Engineer: A loop phenylalanine sits among other aromatic rings at this site on a plasmid stabilization system protein from the Chryseobacterium group. The binder is a helical minibinder of 79 residues.

The target, possibly one domain of the full protein: MGCKAIISPVAKFNVREAVAYYKKVASLKVAQNFVKDYELTLQTILRSPFFQIYYKDFRGLPFKKYPYVIFYQIDEEQKLIYVKGVFHGRQNTSKRPV

The starting binder: ESAAEKLKKAMIKQLDFFEKNEGDPFKVANKISKELDKFLKKNGLSDDKYYHLAQFFVIILLENKDPYKKAVDLIKAIQ

Predicted structure:
């Protein structure tokens, strides 16, 4: 059985700001595709959460299409994934293994 | 002065700013995020690890009722 997600207020804010940005500078369709990429990335984490550690208990998984990373922490005992932030990547992180 | 020491000093300054500012925590943390981004660019500190540590620093400031200890721990860990 996979993990359940808890989305922090910071991560919710990050997603809202990214959506607003893409609506403004591109289109509603581009913003909708951002959300799809976010959801698919989160589902990948929930099924197999042990991706690259960035610092202490902060792990991350880059999006497939958009230059963003989901940063999260794991509670193995409760099978919970705490999504801590969703940030724009400064450089290509697609080289980090899943 | 090393890249790590430059970043530590910048983060200590931002931690002090966060503690002294009684405004909306999200707005304060957003200012800190922008200041750290400008600092990294200005000083040529473009290594991904420094960018990620700045992001985690901002998360820590917003995450807990008592963020100071965790923020200091992150600052001490910078190499």
């Amino acid at each position: 059985m996979g993990c359940k997600a808890i989305i922090s207020p910071v991560a919710k804010f990050n997603v809202r700001e990214a959506v607003a940005y893409y609506k403004k500078v591109a289109s509603l369709k581009v913003a909708q595709n951002f959300v799809k990429d976010y959801e698919l990335t989160l589902q990948t984490i929930l099924r197999s959460p042990f991706f690259q550690i960035y610092y202490k208990d902060f792990r991350g998984l880059p999006f497939k299409k958009y230059p963003y990373v989901i940063f999260y922490q794991i509670d193995e005992e409760q099978k919970l994934i705490y999504v801590k932030g969703v940030f724009h990547g400064r450089q290509n992180t697609s080289k980090r293994p899943v | 002065e090393s890249a790590a020491e430059k970043l530590k000093k910048a983060m200590i300054k931002q931690l002090d700013f966060f503690e002294k500012n009684e405004g909306d925590p999200f707005k304060v943390a957003n200012k800190i995020s922008k200041e750290l981004d400008k600092f990294l660019k200005k000083n040529g500190l473009s290594d991904d690890k420094y960018y990620h540590l700045a992001q985690f620093f901002v998360i820590i400031l917003l995450e807990n009722k008592d963020p100071y200890k965790k923020a200091v721990d992150l600052i001490k860990a910078i190499q």

How do they meet?

Analyst: The structures and binding effects here are all computed, so take them as plausible estimates that no measurement has checked. That phenylalanine is the target's F58. Binder helix 3 lies across it and the target's Y54, Y55, F71 and F87, and forms a salt bridge with target K84. Helix 2 reaches the target's P9, V10 and R90, while helix 4 meets its Y55.

Engineer: What does Y51D/H52E do in binder helix 3?

Analyst: It is expected to hurt badly. Binder Y51 rests against target R90, and H52 against target Y54 and F71. With both rings replaced by acids, the binder cannot be placed reliably. Lost ring contact and charge beside aromatic surface are plausible causes, though the edits cannot be separated.

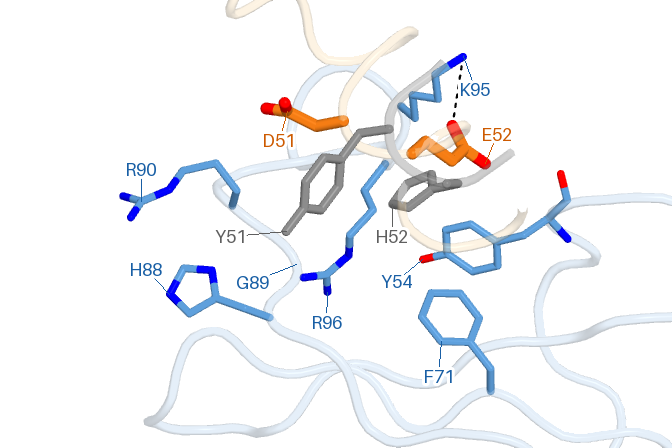
Y51D/H52E near target Y54, F71 and R90, with old side chains gray, new ones orange and target residues blue. The close-ups each come from a single predicted structure, whose polar contacts are dashed; the text counts only contacts that most of the models share.

Engineer: And E63D, further along that helix?

Analyst: Computed binding is about level, so the start remains the running best. Binder E63 forms the salt bridge with target K84, which the shorter aspartate only grazes. Elsewhere, binder Y51 gains a hydrogen bond to target R90, perhaps compensating, while binder L53 leaves target Y55.

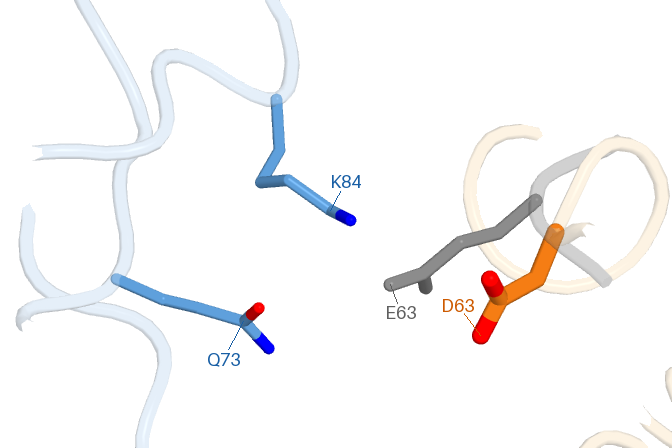
E63D beside target Q73 and K84.

Engineer: How does I60L fare, also in helix 3?

Analyst: It makes little predicted difference and is not kept. Leucine settles against target F58, which isoleucine only brushes, but binder L53 loses its contact with target Y55. The changes may cancel.

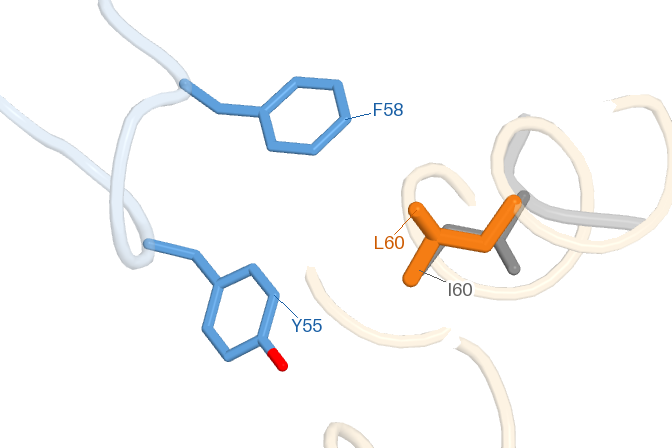
I60L with target Y55 and F58.

Engineer: What about E63Q?

Analyst: This candidate is predicted to bind far more weakly, with no trustworthy placement on the target. Glutamine has glutamate's reach but cannot form the salt bridge to target K84. Since aspartate is tolerated, negative charge seems to matter more than length.

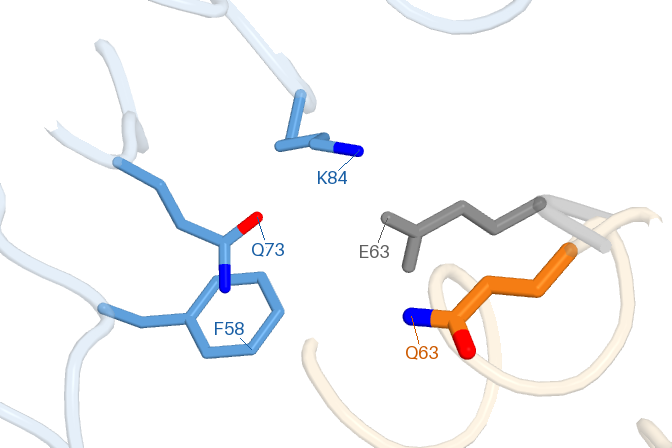
E63Q near target F58, Q73 and K84.

Engineer: Suppose we take F56I/A77V, in helices 3 and 4.

Analyst: Computed binding goes up sharply, and this becomes the running best. Binder I56 keeps the phenylalanine's contacts with target Y55, F58 and F71, though not Y54. V77 leans on target Y55, which alanine hardly reaches, and binder Q55 and I59 now meet target F71. A smaller residue at 56 may let the helix seat closer while valine fills a gap, but neither edit can be credited alone.

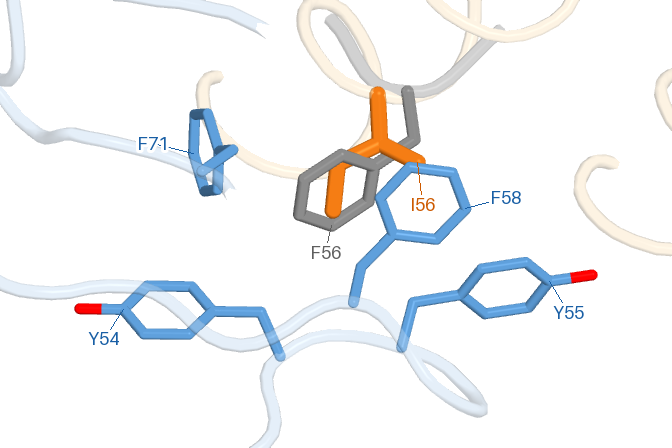
F56I among target Y54, Y55, F58 and F71.

Engineer: On that background, what does F26L do in helix 2?

Analyst: It is expected to help, and it is carried forward. Leucine keeps the contacts with target V10 and F13 and gives up P9. Binder N30 now reaches target F13, and binder I56 reaches target Y54, so removing the ring may let other positions fit better.

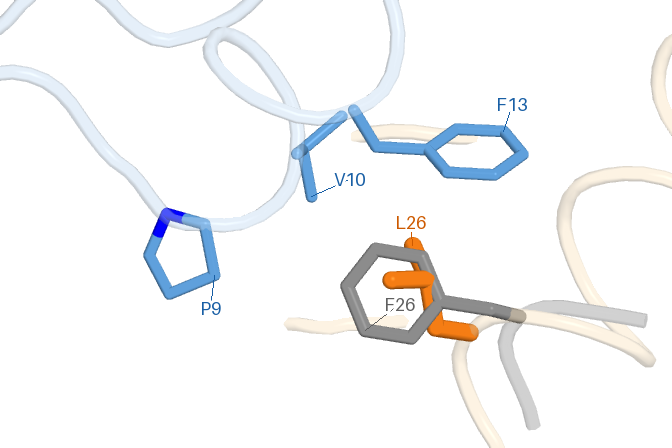
F26L facing target P9, V10 and F13.

Engineer: And N30M, one turn along?

Analyst: It comes out ahead in the prediction and joins the running best. Both side chains touch target F13, so the contacts alone don't explain the gain. Flexible, nonpolar methionine probably suits an aromatic face better than a polar amide does.

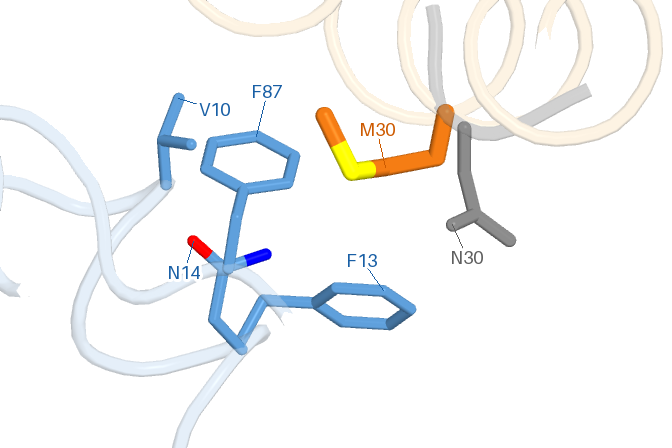
N30M near target V10, F13, N14 and F87.

Engineer: What happens with I56L?

Analyst: Predicted binding hardly moves, and isoleucine stays. Leucine holds target Y54, F58 and F71 while losing Y55. This aromatic patch apparently accepts either branching pattern.

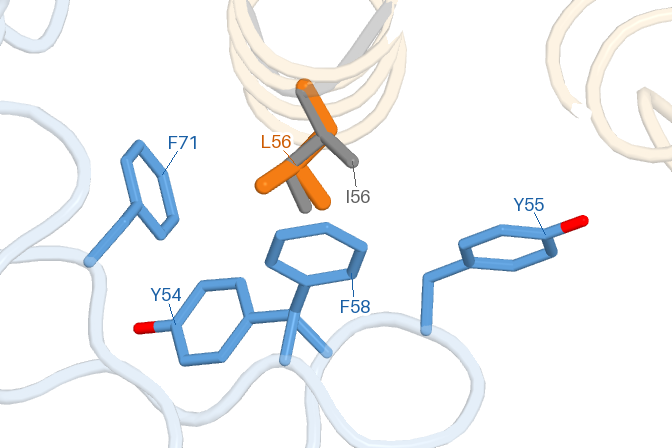
I56L among target Y54, Y55, F58 and F71.

Engineer: How about M30L/E63Q?

Analyst: Computed binding goes down. Leucine still meets target F13, but Q63 loses the salt bridge to target K84 and merely skims F58 and Q73. Binder I59 also leaves target F71, although L26 picks up target P9. The earlier E63Q result points to the missing charge, without clearing M30L.

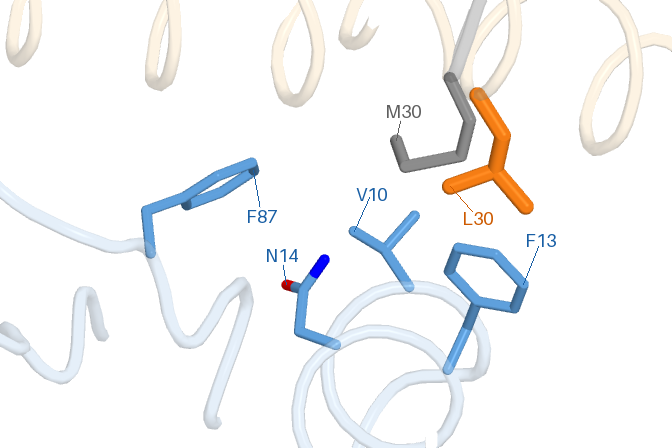
M30L near target V10, F13, N14 and F87.

Engineer: What of L45I/L62A, in a binder loop and helix 3?

Analyst: The pair is predicted to bind more tightly and becomes the running best. Position 45 goes from no steady contact to a glancing one with target R90, while alanine at 62 gives up most of leucine's contact with target V10. Binder E63 gains a hydrogen bond to target S8. Trimming its neighbour may make room for that, but the edits' shares are unknown.

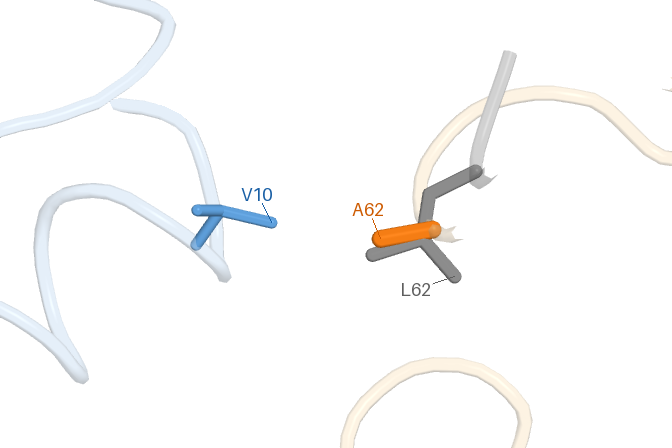
L62A beside target V10.

Engineer: What does L74R do in helix 4?

Analyst: It falls far behind in the prediction. Binder L74 lies against target Y55 and hydrogen bonds to it through the backbone. Arginine keeps the contact but loses that bond, and binder E63 loses its bond to target S8. The long, charged side chain may shift how the binder sits.

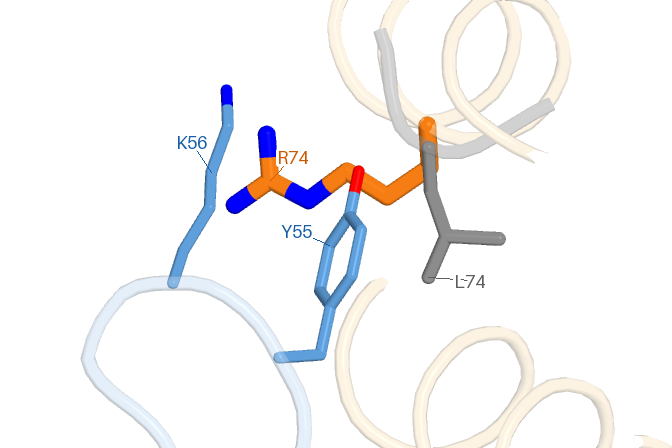
L74R with target Y55 and K56.

Engineer: And Y51I/I56H?

Analyst: Computed binding drops steeply. I51 still touches target R90 but lacks tyrosine's hydrogen bond to it. H56 keeps target Y55 and F58 while losing Y54 and F71. Binder I59 also loses target F71, I60 loses F58, and L74 loses its backbone bond to Y55. Polar histidine may unsettle the patch, though either edit could contribute.

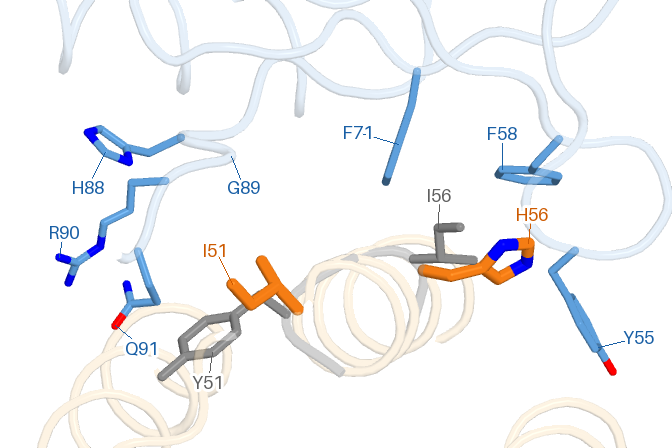
Y51I/I56H with target Y55, F58, F71 and R90.

Engineer: What about I56E alone?

Analyst: That is expected to hurt greatly. Isoleucine nestles among target Y54, Y55, F58 and F71, whereas the glutamate candidate has no dependable bound arrangement. Burying an acid among those rings would probably strip away its water without supplying a charged partner.

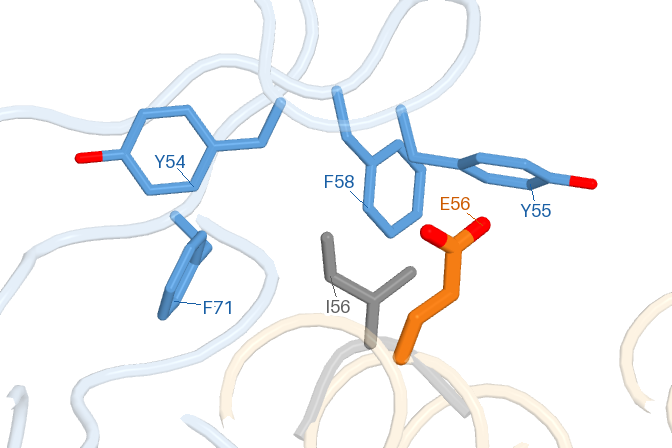
I56E among target Y54, Y55, F58 and F71.

Engineer: How does I56G/I59L do?

Analyst: It is predicted to bind much more weakly, and its position on the target is uncertain. Glycine removes the side chain filling the aromatic patch and tends to destabilize helices. Binder I59 contacts target F58, F71, K84 and F87, so reshaping it could also cost something, but its part is not isolated.

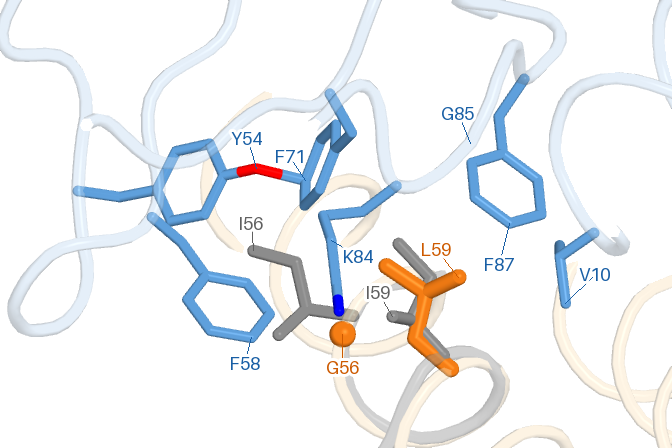
I56G/I59L near target Y54, F58, F71, K84 and F87.

Engineer: And I56M/E63D?

Analyst: This candidate comes out behind in the prediction. Methionine touches the same target rings as isoleucine. D63 keeps the salt bridge to target K84 but loses the S8 hydrogen bond and V10 contact. Aspartate is neutral in the starting design, which lacks those interactions, so length may matter more now, or methionine may fit less well.

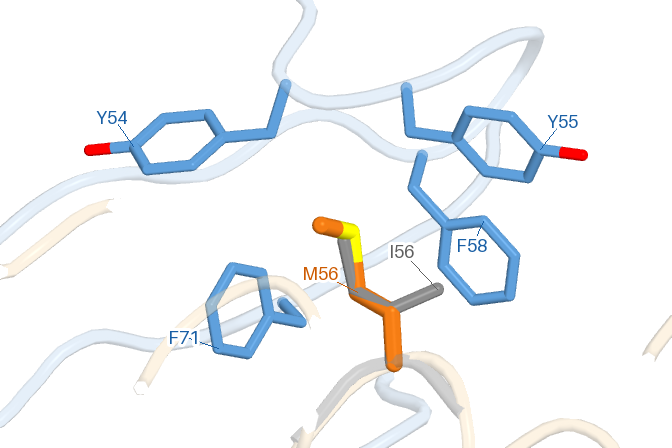
I56M among target Y54, Y55, F58 and F71.

Engineer: What does D48A do, near the beginning of helix 3?

Analyst: Computed binding is essentially unchanged, so aspartate stays. Binder D48 rests against target R90 and Q91 and hydrogen bonds to the Q91 backbone, while alanine only brushes R90. Those contacts seem to add little, perhaps because water can replace them.

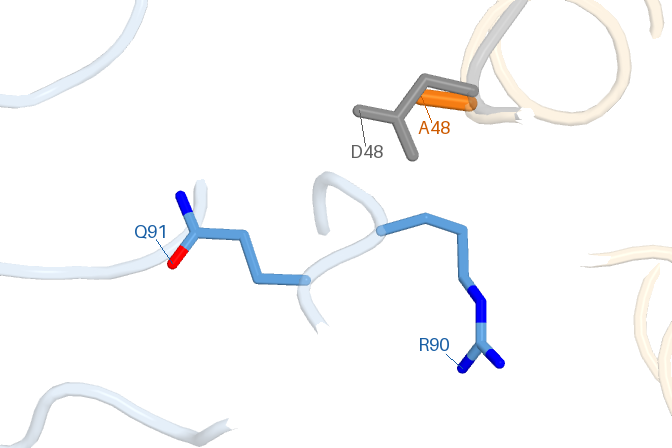
D48A beside target R90 and Q91.

Engineer: What about M30W/L74F?

Analyst: Predicted binding weakens a great deal. Tryptophan keeps target F13 and adds E17. F74 stays against target Y55 but loses the backbone hydrogen bond, and binder I60 leaves target F58. The lost bond echoes L74R, though either bulky ring might displace the binder.

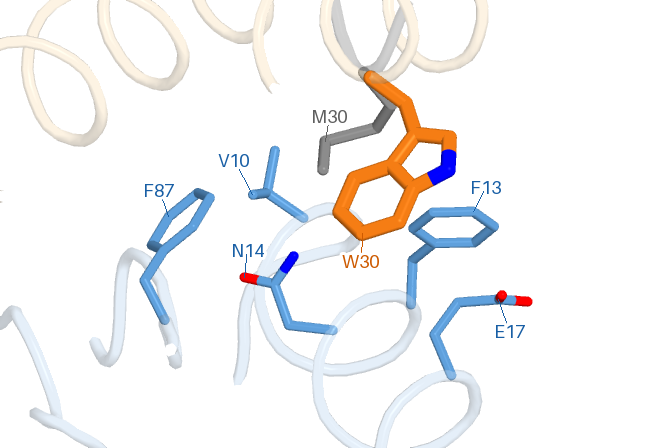
M30W near target F13, N14 and E17.

Engineer: And D48F?

Analyst: It ties roughly with the running best in the prediction and is not adopted. Phenylalanine spreads over target R90, Q91 and N92, without aspartate's hydrogen bond. Together with alanine, it suggests a permissive position where extra contact buys little.

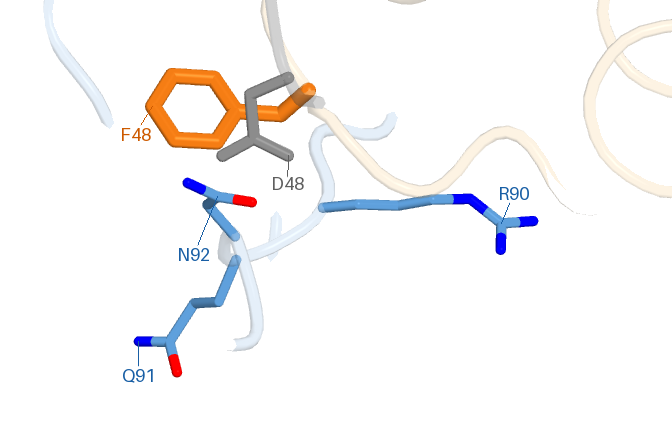
D48F beside target R90, Q91 and N92.

Engineer: How does Q55F fare in helix 3?

Analyst: It is expected to hurt. Binder Q55 touches target F71 and F87 and hydrogen bonds to the H88 backbone. Phenylalanine contacts the same residues but cannot make that bond, and binder E63 loses its bond to target S8. The amide apparently supplies something a ring cannot.

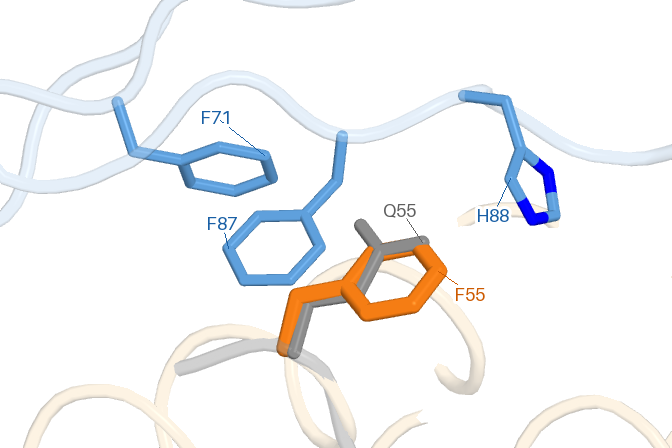
Q55F with target F71, F87 and H88.

Engineer: Which design is best overall?

Analyst: The one carrying F26L/N30M/L45I/F56I/L62A/A77V. It is predicted to bind far more tightly than the start, with a confidently modelled interface.

Its sequence: ESAAEKLKKAMIKQLDFFEKNEGDPLKVAMKISKELDKFLKKNGISDDKYYHLAQIFVIILAENKDPYKKAVDLIKVIQ

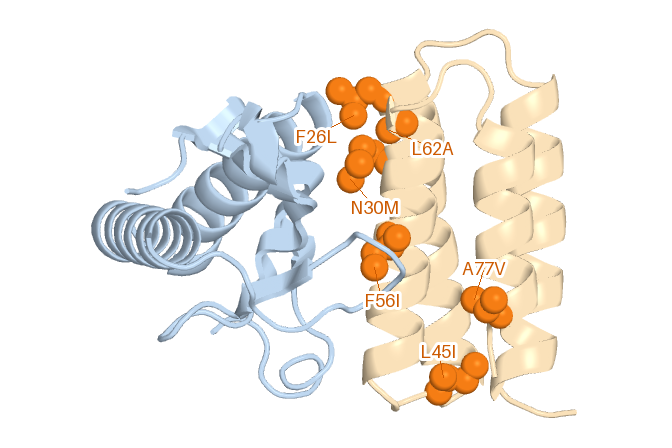
The whole final complex, with the target pale blue, the binder pale orange and side chains that differ from the start as orange spheres.

Engineer: So what does this target want from a binder?

Analyst: The predictions favor a nonpolar face on helix 3 against the target's aromatic patch, with isoleucine or leucine at binder positions 56 and 60 beside the retained I59. They favor binder L74 and V77 against target Y55, and L26 and M30 over target P9, V10 and F13. Support for V77, I45 and A62 comes only from paired edits.

Around that core, they favor an acid at binder 63 for target K84, with glutamate also reaching S8, and glutamine at binder 55 for the target's H88 backbone. Binder Y51 and H52 look worth keeping, again on paired evidence, while position 48 is tolerant. The predictions argue against neutralizing 63, putting an acid at 56, arginine at 74 or phenylalanine at 55. Less certainly, they disfavor histidine or glycine at 56 and bulky rings at 30 and 74.